# Substitutions in a nanobody directed at propanediol dehydratase reactivation protein

The nanobody covered a surface formed by a helix, neighbouring strands and loops of propanediol dehydratase reactivation protein, from Enterobacteriaceae. All structures and binding changes here were computed from modelled interfaces, not measured.

Target sequence: MESNHNLPAIVITTLGCHISEWQHVLLGIEEEGIPWVVQEQEAGEVIYQAWLAASRSPLLVGIACDREKLIVHYKNLPHQRRFLR

Starting nanobody: QVQLVESGGGLVQAGGSLRLSCAASGRTLSRYVMGWFRQAPGKERESVAAINLRDGGTHYADSVKGRFTISRDNSKNTVYLQMNSLKPEDTAVYYCAALDLTNIAYSADYDYWGQGTQVTVSS

Co-folded model of the target and the binder:
Amino acid sequence: MESNHNLPAIVITTLGCHISEWQHVLLGIEEEGIPWVVQEQEAGEVIYQAWLAASRSPLLVGIACDREKLIVHYKNLPHQRRFLR
Amino acid sequence: QVQLVESGGGLVQAGGSLRLSCAASGRTLSRYVMGWFRQAPGKERESVAAINLRDGGTHYADSVKGRFTISRDNSKNTVYLQMNSLKPEDTAVYYCAALDLTNIAYSADYDYWGQGTQVTVSS
Repeated sequence: MESNHNLPAIVITTLGCHISEWQHVLLGIEEEGIPWVVQEQEAGEVIYQAWLAASRSPLLVGIACDREKLIVHYKNLPHQRRFLR
Repeated sequence: QVQLVESGGGLVQAGGSLRLSCAASGRTLSRYVMGWFRQAPGKERESVAAINLRDGGTHYADSVKGRFTISRDNSKNTVYLQMNSLKPEDTAVYYCAALDLTNIAYSADYDYWGQGTQVTVSS
């Protein structure tokens, strides 16, 4: 249970990488004033993990990344965004 | 507390079909993601299909798209995996798992797991 979360957040799942490797994406999110939370895993498939992260997000936005790519999934929208590192 | 029991596994020839069931007890799953995973001997466990029971959204691994369909029956608190056009490489123990969507933890692991059901596809 995450008792200290008072605001909706996007969910970011990292797969065998540290979120600092995607600092430019984080800066964009923070510039918009959007709260975010990171969940770490050793491995996984990025597209599935982005879908799952969106399912967990109160803001309906999920992000998953590995060392090569980052996927943004917008729940209830017809598109995904892919970023290459 | 949620308990998950898989059933419907067995032996089938290549090209055949099986339907797996995951019966849940303990609480209603309307705010869960339900996932099917599989693990073959000597291999890592992998996601096969998932369904968001809040809104009906689904996701499939590329290796099973067009062959497998995940579905639900809320009247029976049960989730299904219809597996068509089975191949020998689909041979594995299949697990059902449940993730509570109201809990944002720093881990992405599913909260509850079943014991698994064996699927064997012969050539």

Residues are numbered sequentially along each chain, not by an antibody scheme. Every substitution was in the nanobody, and each variant was compared with its parent sequence, the best design up to that point.

1. Tyrosine 106 in CDR3, whose backbone hydrogen-bonded to that of target Glu40, was changed to phenylalanine. Predicted binding was essentially unchanged, and the parent was kept. The ring lay against target Val37, perhaps offsetting the loss of the backbone bond.

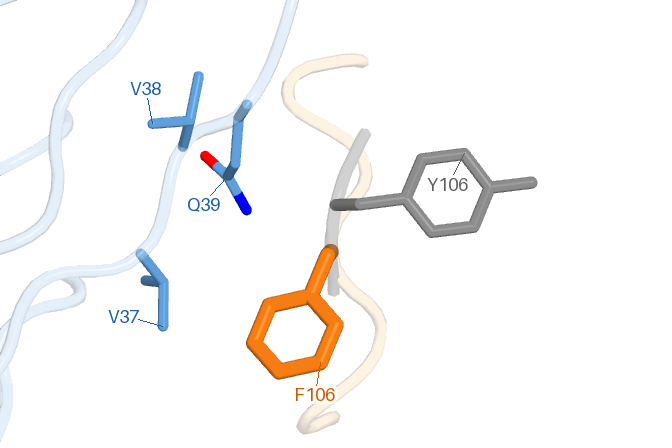
Tyrosine 106 to phenylalanine near target Val37, Val38 and Gln39, with the old side chain gray, the new one orange and target residues blue. Dashes in these pictures mark polar contacts in a single prediction; the text follows the consensus of the predictions, so the two can differ.

2. Three CDR3 substitutions came together: isoleucine 104 to methionine, tyrosine 106 to tryptophan and tyrosine 110 to isoleucine. Ile104 had grazed target Val37, Gln39 and Arg56, while Tyr106 and Tyr110 had bonded to Glu40 and Tyr48, respectively. The variant was expected to be a weaker binder. It could not be placed reliably, leaving the cause unresolved.

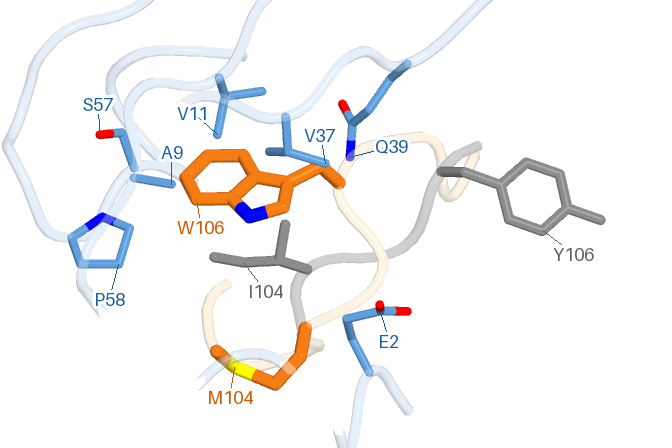
Tryptophan 106 and methionine 104, overlaid on the parent's pose, near target Val11, Val37 and Gln39.

3. Serine 107, which made a backbone hydrogen bond with target Arg56, became histidine. Predicted binding stayed about level, so the parent remained. Histidine only brushed target Glu40, suggesting that the Arg56 bond was dispensable.

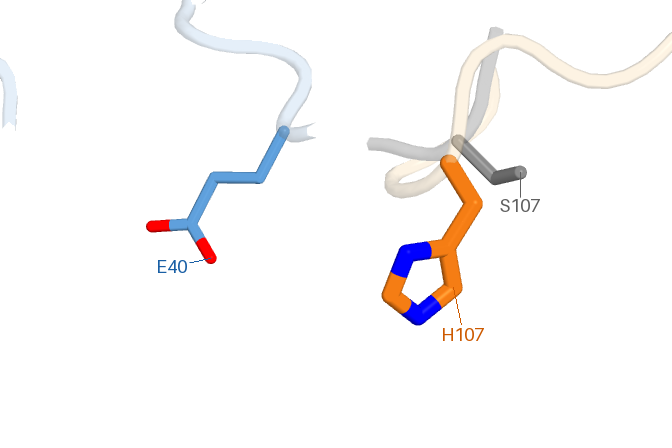
Serine 107 to histidine beside target Glu40.

4. Isoleucine 104, loosely touching target Val37, Gln39 and Arg56, was shortened to valine. Predicted binding hardly moved, and the substitution was not retained. Valine made no lasting contact and Ala105 lost its bond to target Gln39, but Tyr106 met target Val11, possibly compensating.

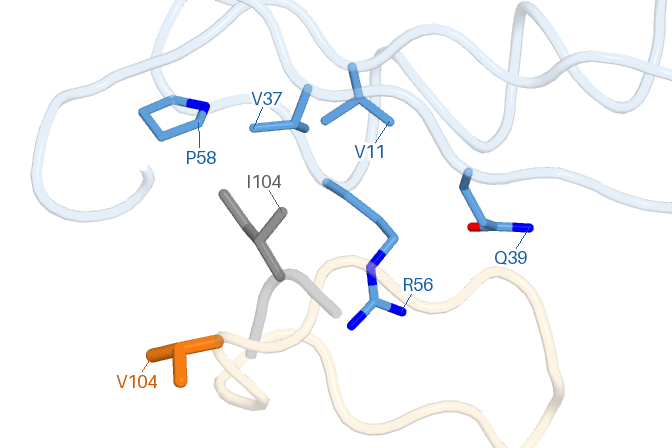
Isoleucine 104 to valine near target Val37, Gln39 and Arg56.

5. This variant combined asparagine 52 to methionine and threonine 58 to arginine, in CDR2, with tyrosine 106 to isoleucine. Both CDR2 residues had touched target Trp51, Thr58 only lightly; Asn52 had also bonded to Ser55, and Tyr106 to Glu40. Predicted binding was far weaker. No dependable pose emerged to show which substitution mattered.

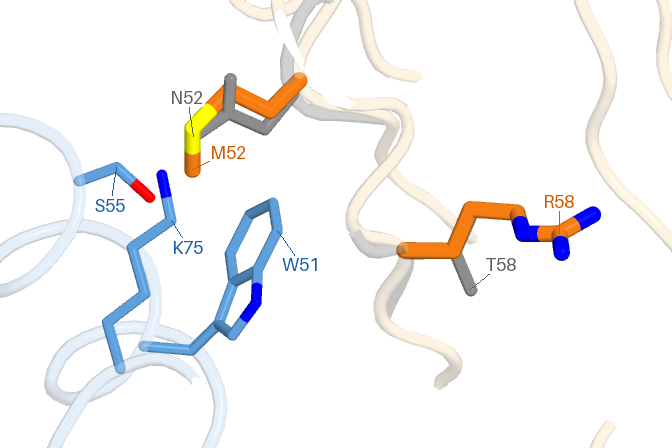
Methionine 52 and arginine 58 with target Trp51, Ser55 and Lys75.

6. Leucine 101 to isoleucine was combined with alanine 105 to glycine and tyrosine 106 to serine. The old residues had, respectively, rested against target Ser55 and Arg56, bonded to Gln39, and bonded to Glu40. The variant was expected to be a stronger binder and became the parent. Ile101 kept the Arg56 contact, and both backbone bonds survived. Smaller residues may have helped the loop settle against the strand, though no substitution was tested alone.

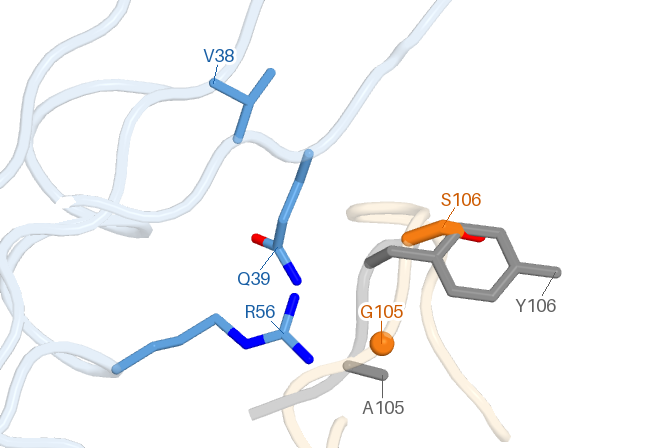
Serine 106 and glycine 105 near target Val38, Gln39 and Arg56.

7. Aspartate 109, at the fringe of target Gln41, was changed to tyrosine. Predicted binding weakened. Tyrosine lay against Gln41 and hydrogen-bonded to the backbone of target Glu42, so the new contacts did not explain the decline.

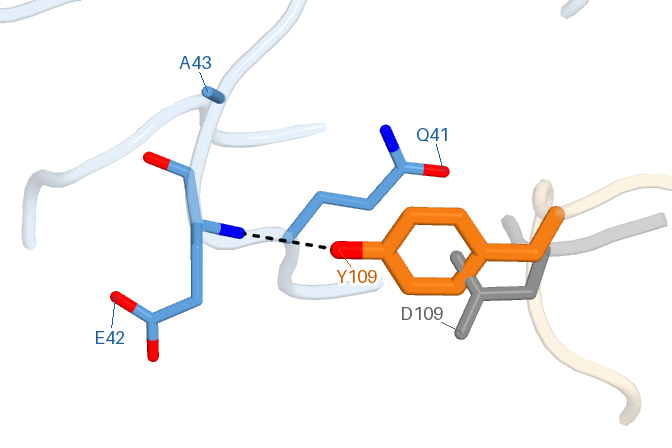
Aspartate 109 to tyrosine near target Gln41, Glu42 and Ala43.

8. Asparagine 52 to phenylalanine, histidine 59 to aspartate and glycine 105 to leucine came together. Asn52 had touched target Trp51, His59 had covered Ile47, Tyr48 and Trp51, and Gly105 had bonded to Gln39. A much weaker binder was expected, and its placement was uncertain. Exchanging a ring for a charge against that hydrophobic patch was one plausible cause.

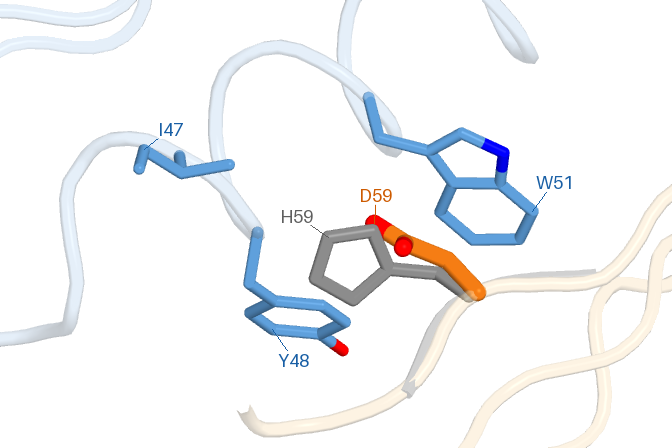
Histidine 59 to aspartate, overlaid on the parent's pose, with target Ile47, Tyr48 and Trp51.

9. Asparagine 103, linked to target Arg56 by a backbone hydrogen bond, became alanine. Predicted binding was comparable, and the parent stood. The bond persisted, suggesting that it did not need the asparagine side chain. Asp100 also bonded to Arg56, and Ile104 met target Val37.

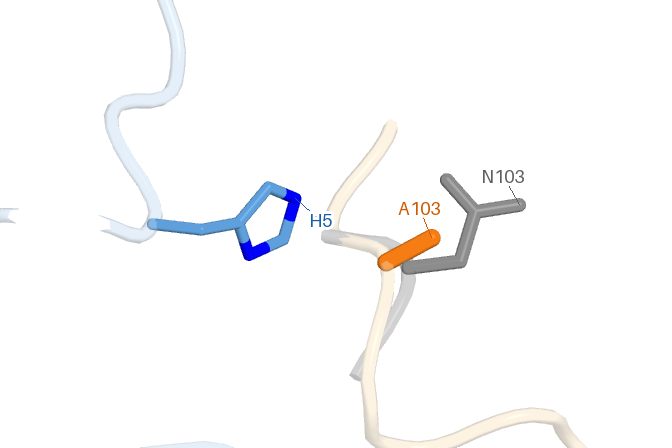
Asparagine 103 to alanine near target His5.

10. Arginine 31 to valine, in CDR1, accompanied serine 107 to histidine and alanine 108 to tyrosine. Arg31 had made no persistent contact, Ser107 had bonded to target Gln39, and Ala108 had lightly touched both strand and helix residues. Predicted binding fell sharply. Tyr108 met target Gln41, Val31 and His107 held no contact, and Asn103 lost its Arg56 bond. Since histidine had been tolerated earlier, crowding at position 108 was a reasonable suspect.

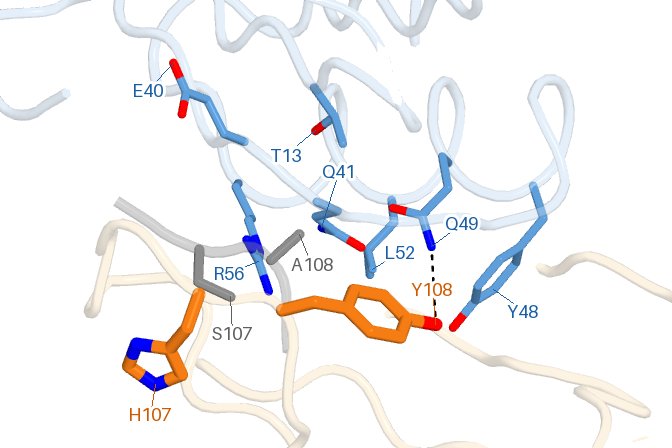
Tyrosine 108 and histidine 107 near target Glu40, Gln41, Leu52 and Arg56.

11. Glycine 57 in CDR2, which only grazed target Trp51, was changed to aspartate. Predicted binding was stronger, and this variant became the parent. Asp57 rested against Trp51, hydrogen-bonded to it and formed a salt bridge with target Lys75. The carboxylate probably suited the indole NH and positive amine available there. Elsewhere, Asp109 gained a bond to target Gln41, while Asn52 eased away from Trp51.

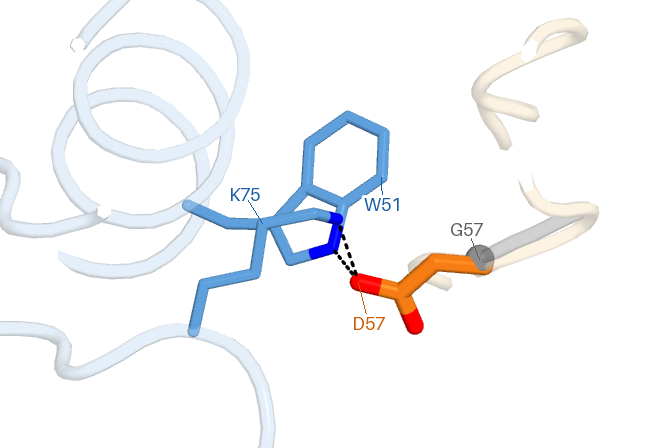
Glycine 57 to aspartate with target Trp51 and Lys75.

12. Serine 107, with its backbone bond to target Gln39, became tyrosine. This variant was expected to be a weaker binder. The ring lay against target Glu40, but the Gln39 bond and Asp109's bond to Gln41 disappeared. The large ring may have disturbed the loop's fit along the strand.

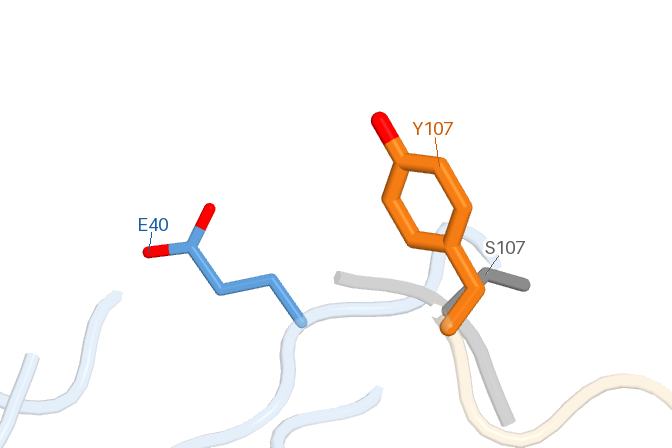
Serine 107 to tyrosine beside target Glu40, with the parent overlaid on the new pose.

13. The same serine 107, bonded to target Gln39, was next changed to arginine. Predicted binding was much as before, and serine was kept. The Gln39 bond survived and Ala108 paired with the backbone of target Glu40, although Asp109 released Gln41. A flexible side chain was apparently easier to accommodate than tyrosine.

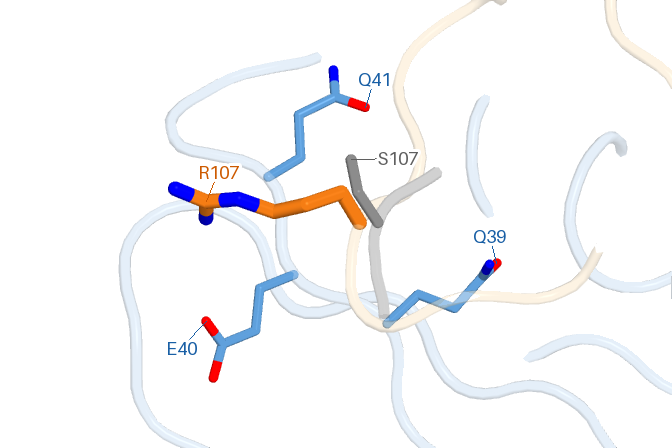
Serine 107 to arginine near target Gln39, Glu40 and Gln41.

14. Isoleucine 101, resting against target Arg56, was changed to lysine. The result was weaker predicted binding. Lysine touched target Ser55 instead, plausibly because its positive charge was unwelcome beside arginine.

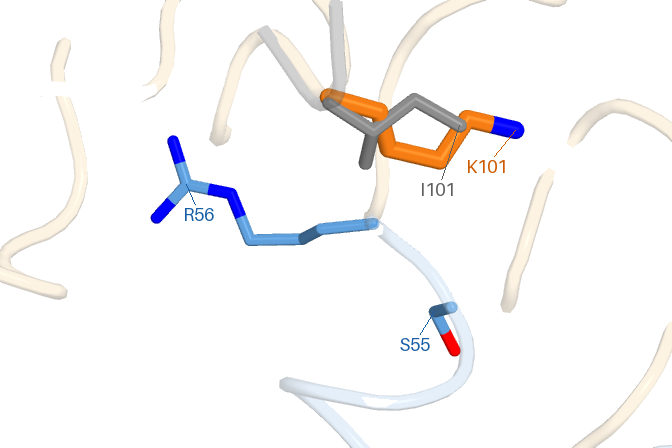
Isoleucine 101 to lysine with target Ser55 and Arg56.

15. Tyrosine 110, hydrogen-bonded to target Tyr48, became tryptophan. A weaker binder was expected. The indole met target Leu52 in place of that bond, Ile101 reached target Ser55, and Asp109 released Gln41. The larger ring may have fitted poorly beside the helix.

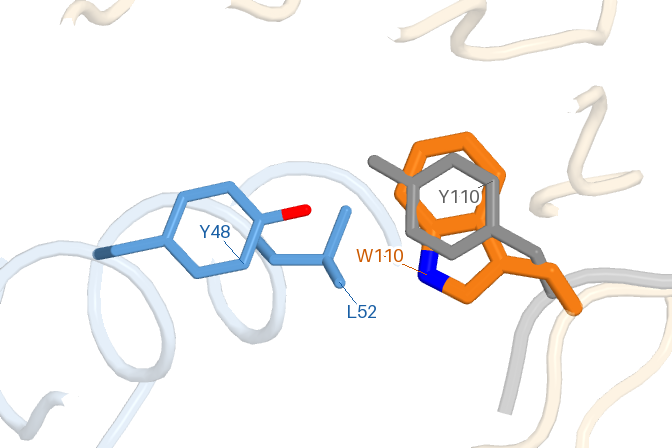
Tyrosine 110 to tryptophan with target Tyr48 and Leu52.

16. Asparagine 52 to proline was paired with serine 106 to asparagine. Asn52 had lightly touched target Trp51, Ser55 and Lys75, and Ser106 had bonded to Glu40. Predicted binding declined. Asn106 kept its backbone bond, and Pro52 met Trp51. Asp57 gained a backbone bond with Trp51 but no longer nestled against it, hinting that proline had reshaped CDR2; Asp109 also released target Gln41.

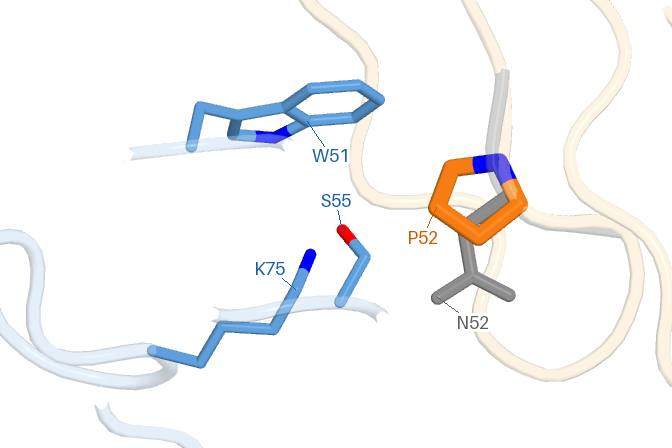
Asparagine 52 to proline near target Trp51, Ser55 and Lys75.

17. Leucine 99 to threonine accompanied tyrosine 110 to methionine. Leu99 had lain against target Leu52 and Arg56, and Tyr110 had bonded to Tyr48. The variant was expected to be a stronger binder and became the parent. Thr99 hydrogen-bonded to Arg56, while Met110 only skimmed Tyr48 and Leu52. Framework residues Phe37 and Ser47 gained contacts with target Tyr48 and Glu45, and Ile101 reached Ser55, though Asn103 and Asp109 lost their bonds. Together, the slimmer side chains may have let the framework approach the helix.

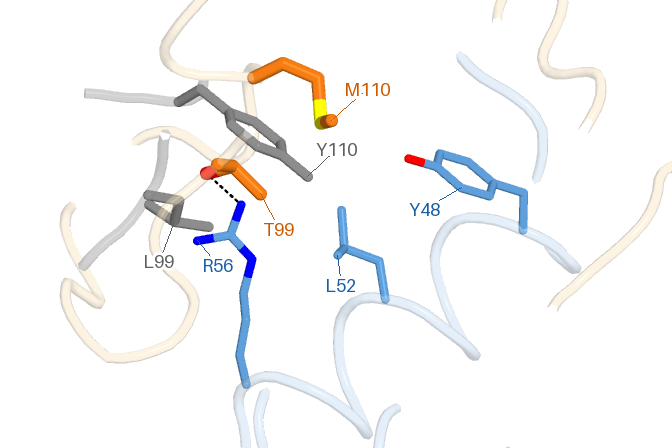
Threonine 99 and methionine 110 with target Tyr48, Leu52 and Arg56.

18. Glycine 56 to serine was combined with aspartate 109 to phenylalanine. Gly56 had held no contact, and Asp109 had brushed target Gln41 and Arg56. Predicted binding was weaker. Ser56 made no lasting contact, Phe109 lay against Gln41, and Asp100 and Asn103 gained backbone bonds with Arg56. These contacts did not explain the result, which echoed that of tyrosine at 109.

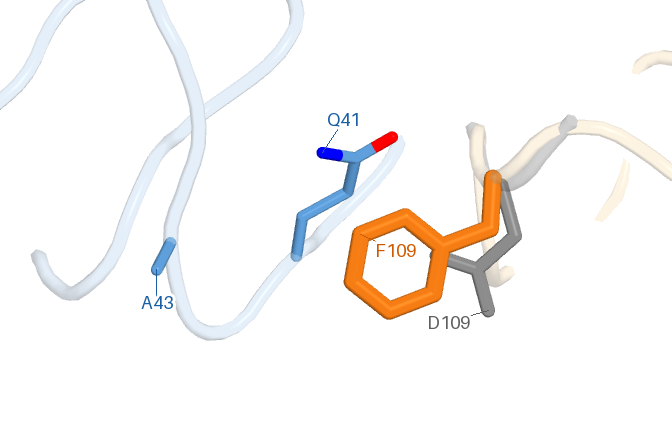
Aspartate 109 to phenylalanine near target Gln41 and Ala43.

19. Aspartate 55 to tryptophan, threonine 99 to glutamate and alanine 108 to glutamine came together. The old residues had, respectively, formed a salt bridge with target Lys75, bonded to Arg56, and engaged Gln39 and the Glu40 backbone. A far weaker binder was expected. The nanobody shifted: Trp55 grazed target Leu60, Gln108 met Gln41, and Asp57 leaned on Lys75 instead of Trp51. Glu99 formed a salt bridge with Arg56, but this apparently could not offset the loss of Asp55's bridge and the strand bonds of Gly105 and Ser106.

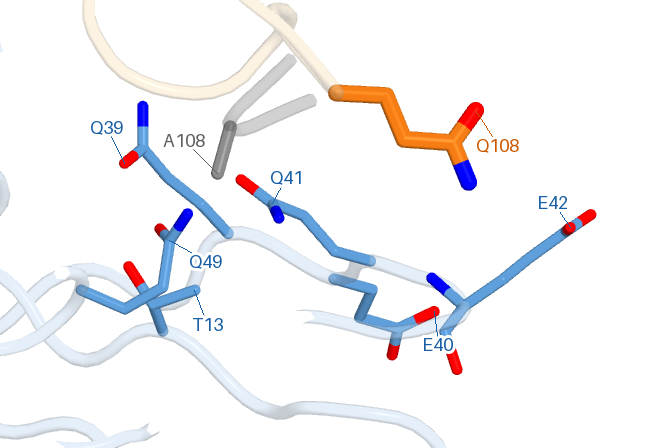
Alanine 108 to glutamine near target Gln39, Glu40 and Gln41.

Variant 17 was the best overall, carrying Asp57, Thr99, Ile101, Gly105, Ser106 and Met110. Its predicted binding was far stronger than that of the starting nanobody, and its interface was modelled with confidence.

Final nanobody: QVQLVESGGGLVQAGGSLRLSCAASGRTLSRYVMGWFRQAPGKERESVAAINLRDGDTHYADSVKGRFTISRDNSKNTVYLQMNSLKPEDTAVYYCAATDITNIGSSADMDYWGQGTQVTVSS

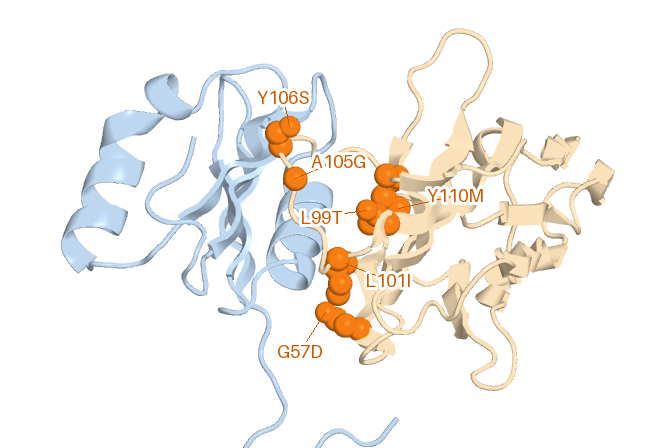
The final complex, with the target pale blue, the nanobody pale orange and the substituted side chains as orange spheres.

The predictions favored a binder that covered the target's helix residues Ile47, Tyr48, Trp51 and Leu52 with hydrophobic or ring-bearing side chains, supplied by Val33, Phe37, Ala50 and His59. They favored aspartates at binder positions 55 and 57 facing target Lys75, with Asp57 the only gain traced to a single substitution. Beside target Arg56, the preferred design placed a small hydroxyl side chain at 99 and an aliphatic one at 101, and it had flexible methionine at 110. Along target Gln39 and Glu40, it used small residues at 105 to 108 to make backbone hydrogen bonds.

The predictions argued against lysine at binder position 101, tyrosine at 107, aromatic rings at 109 and tryptophan at 110. Enlarging Ala108 or replacing Asn52 or His59 also looked unfavorable, although those substitutions were only tested in combinations.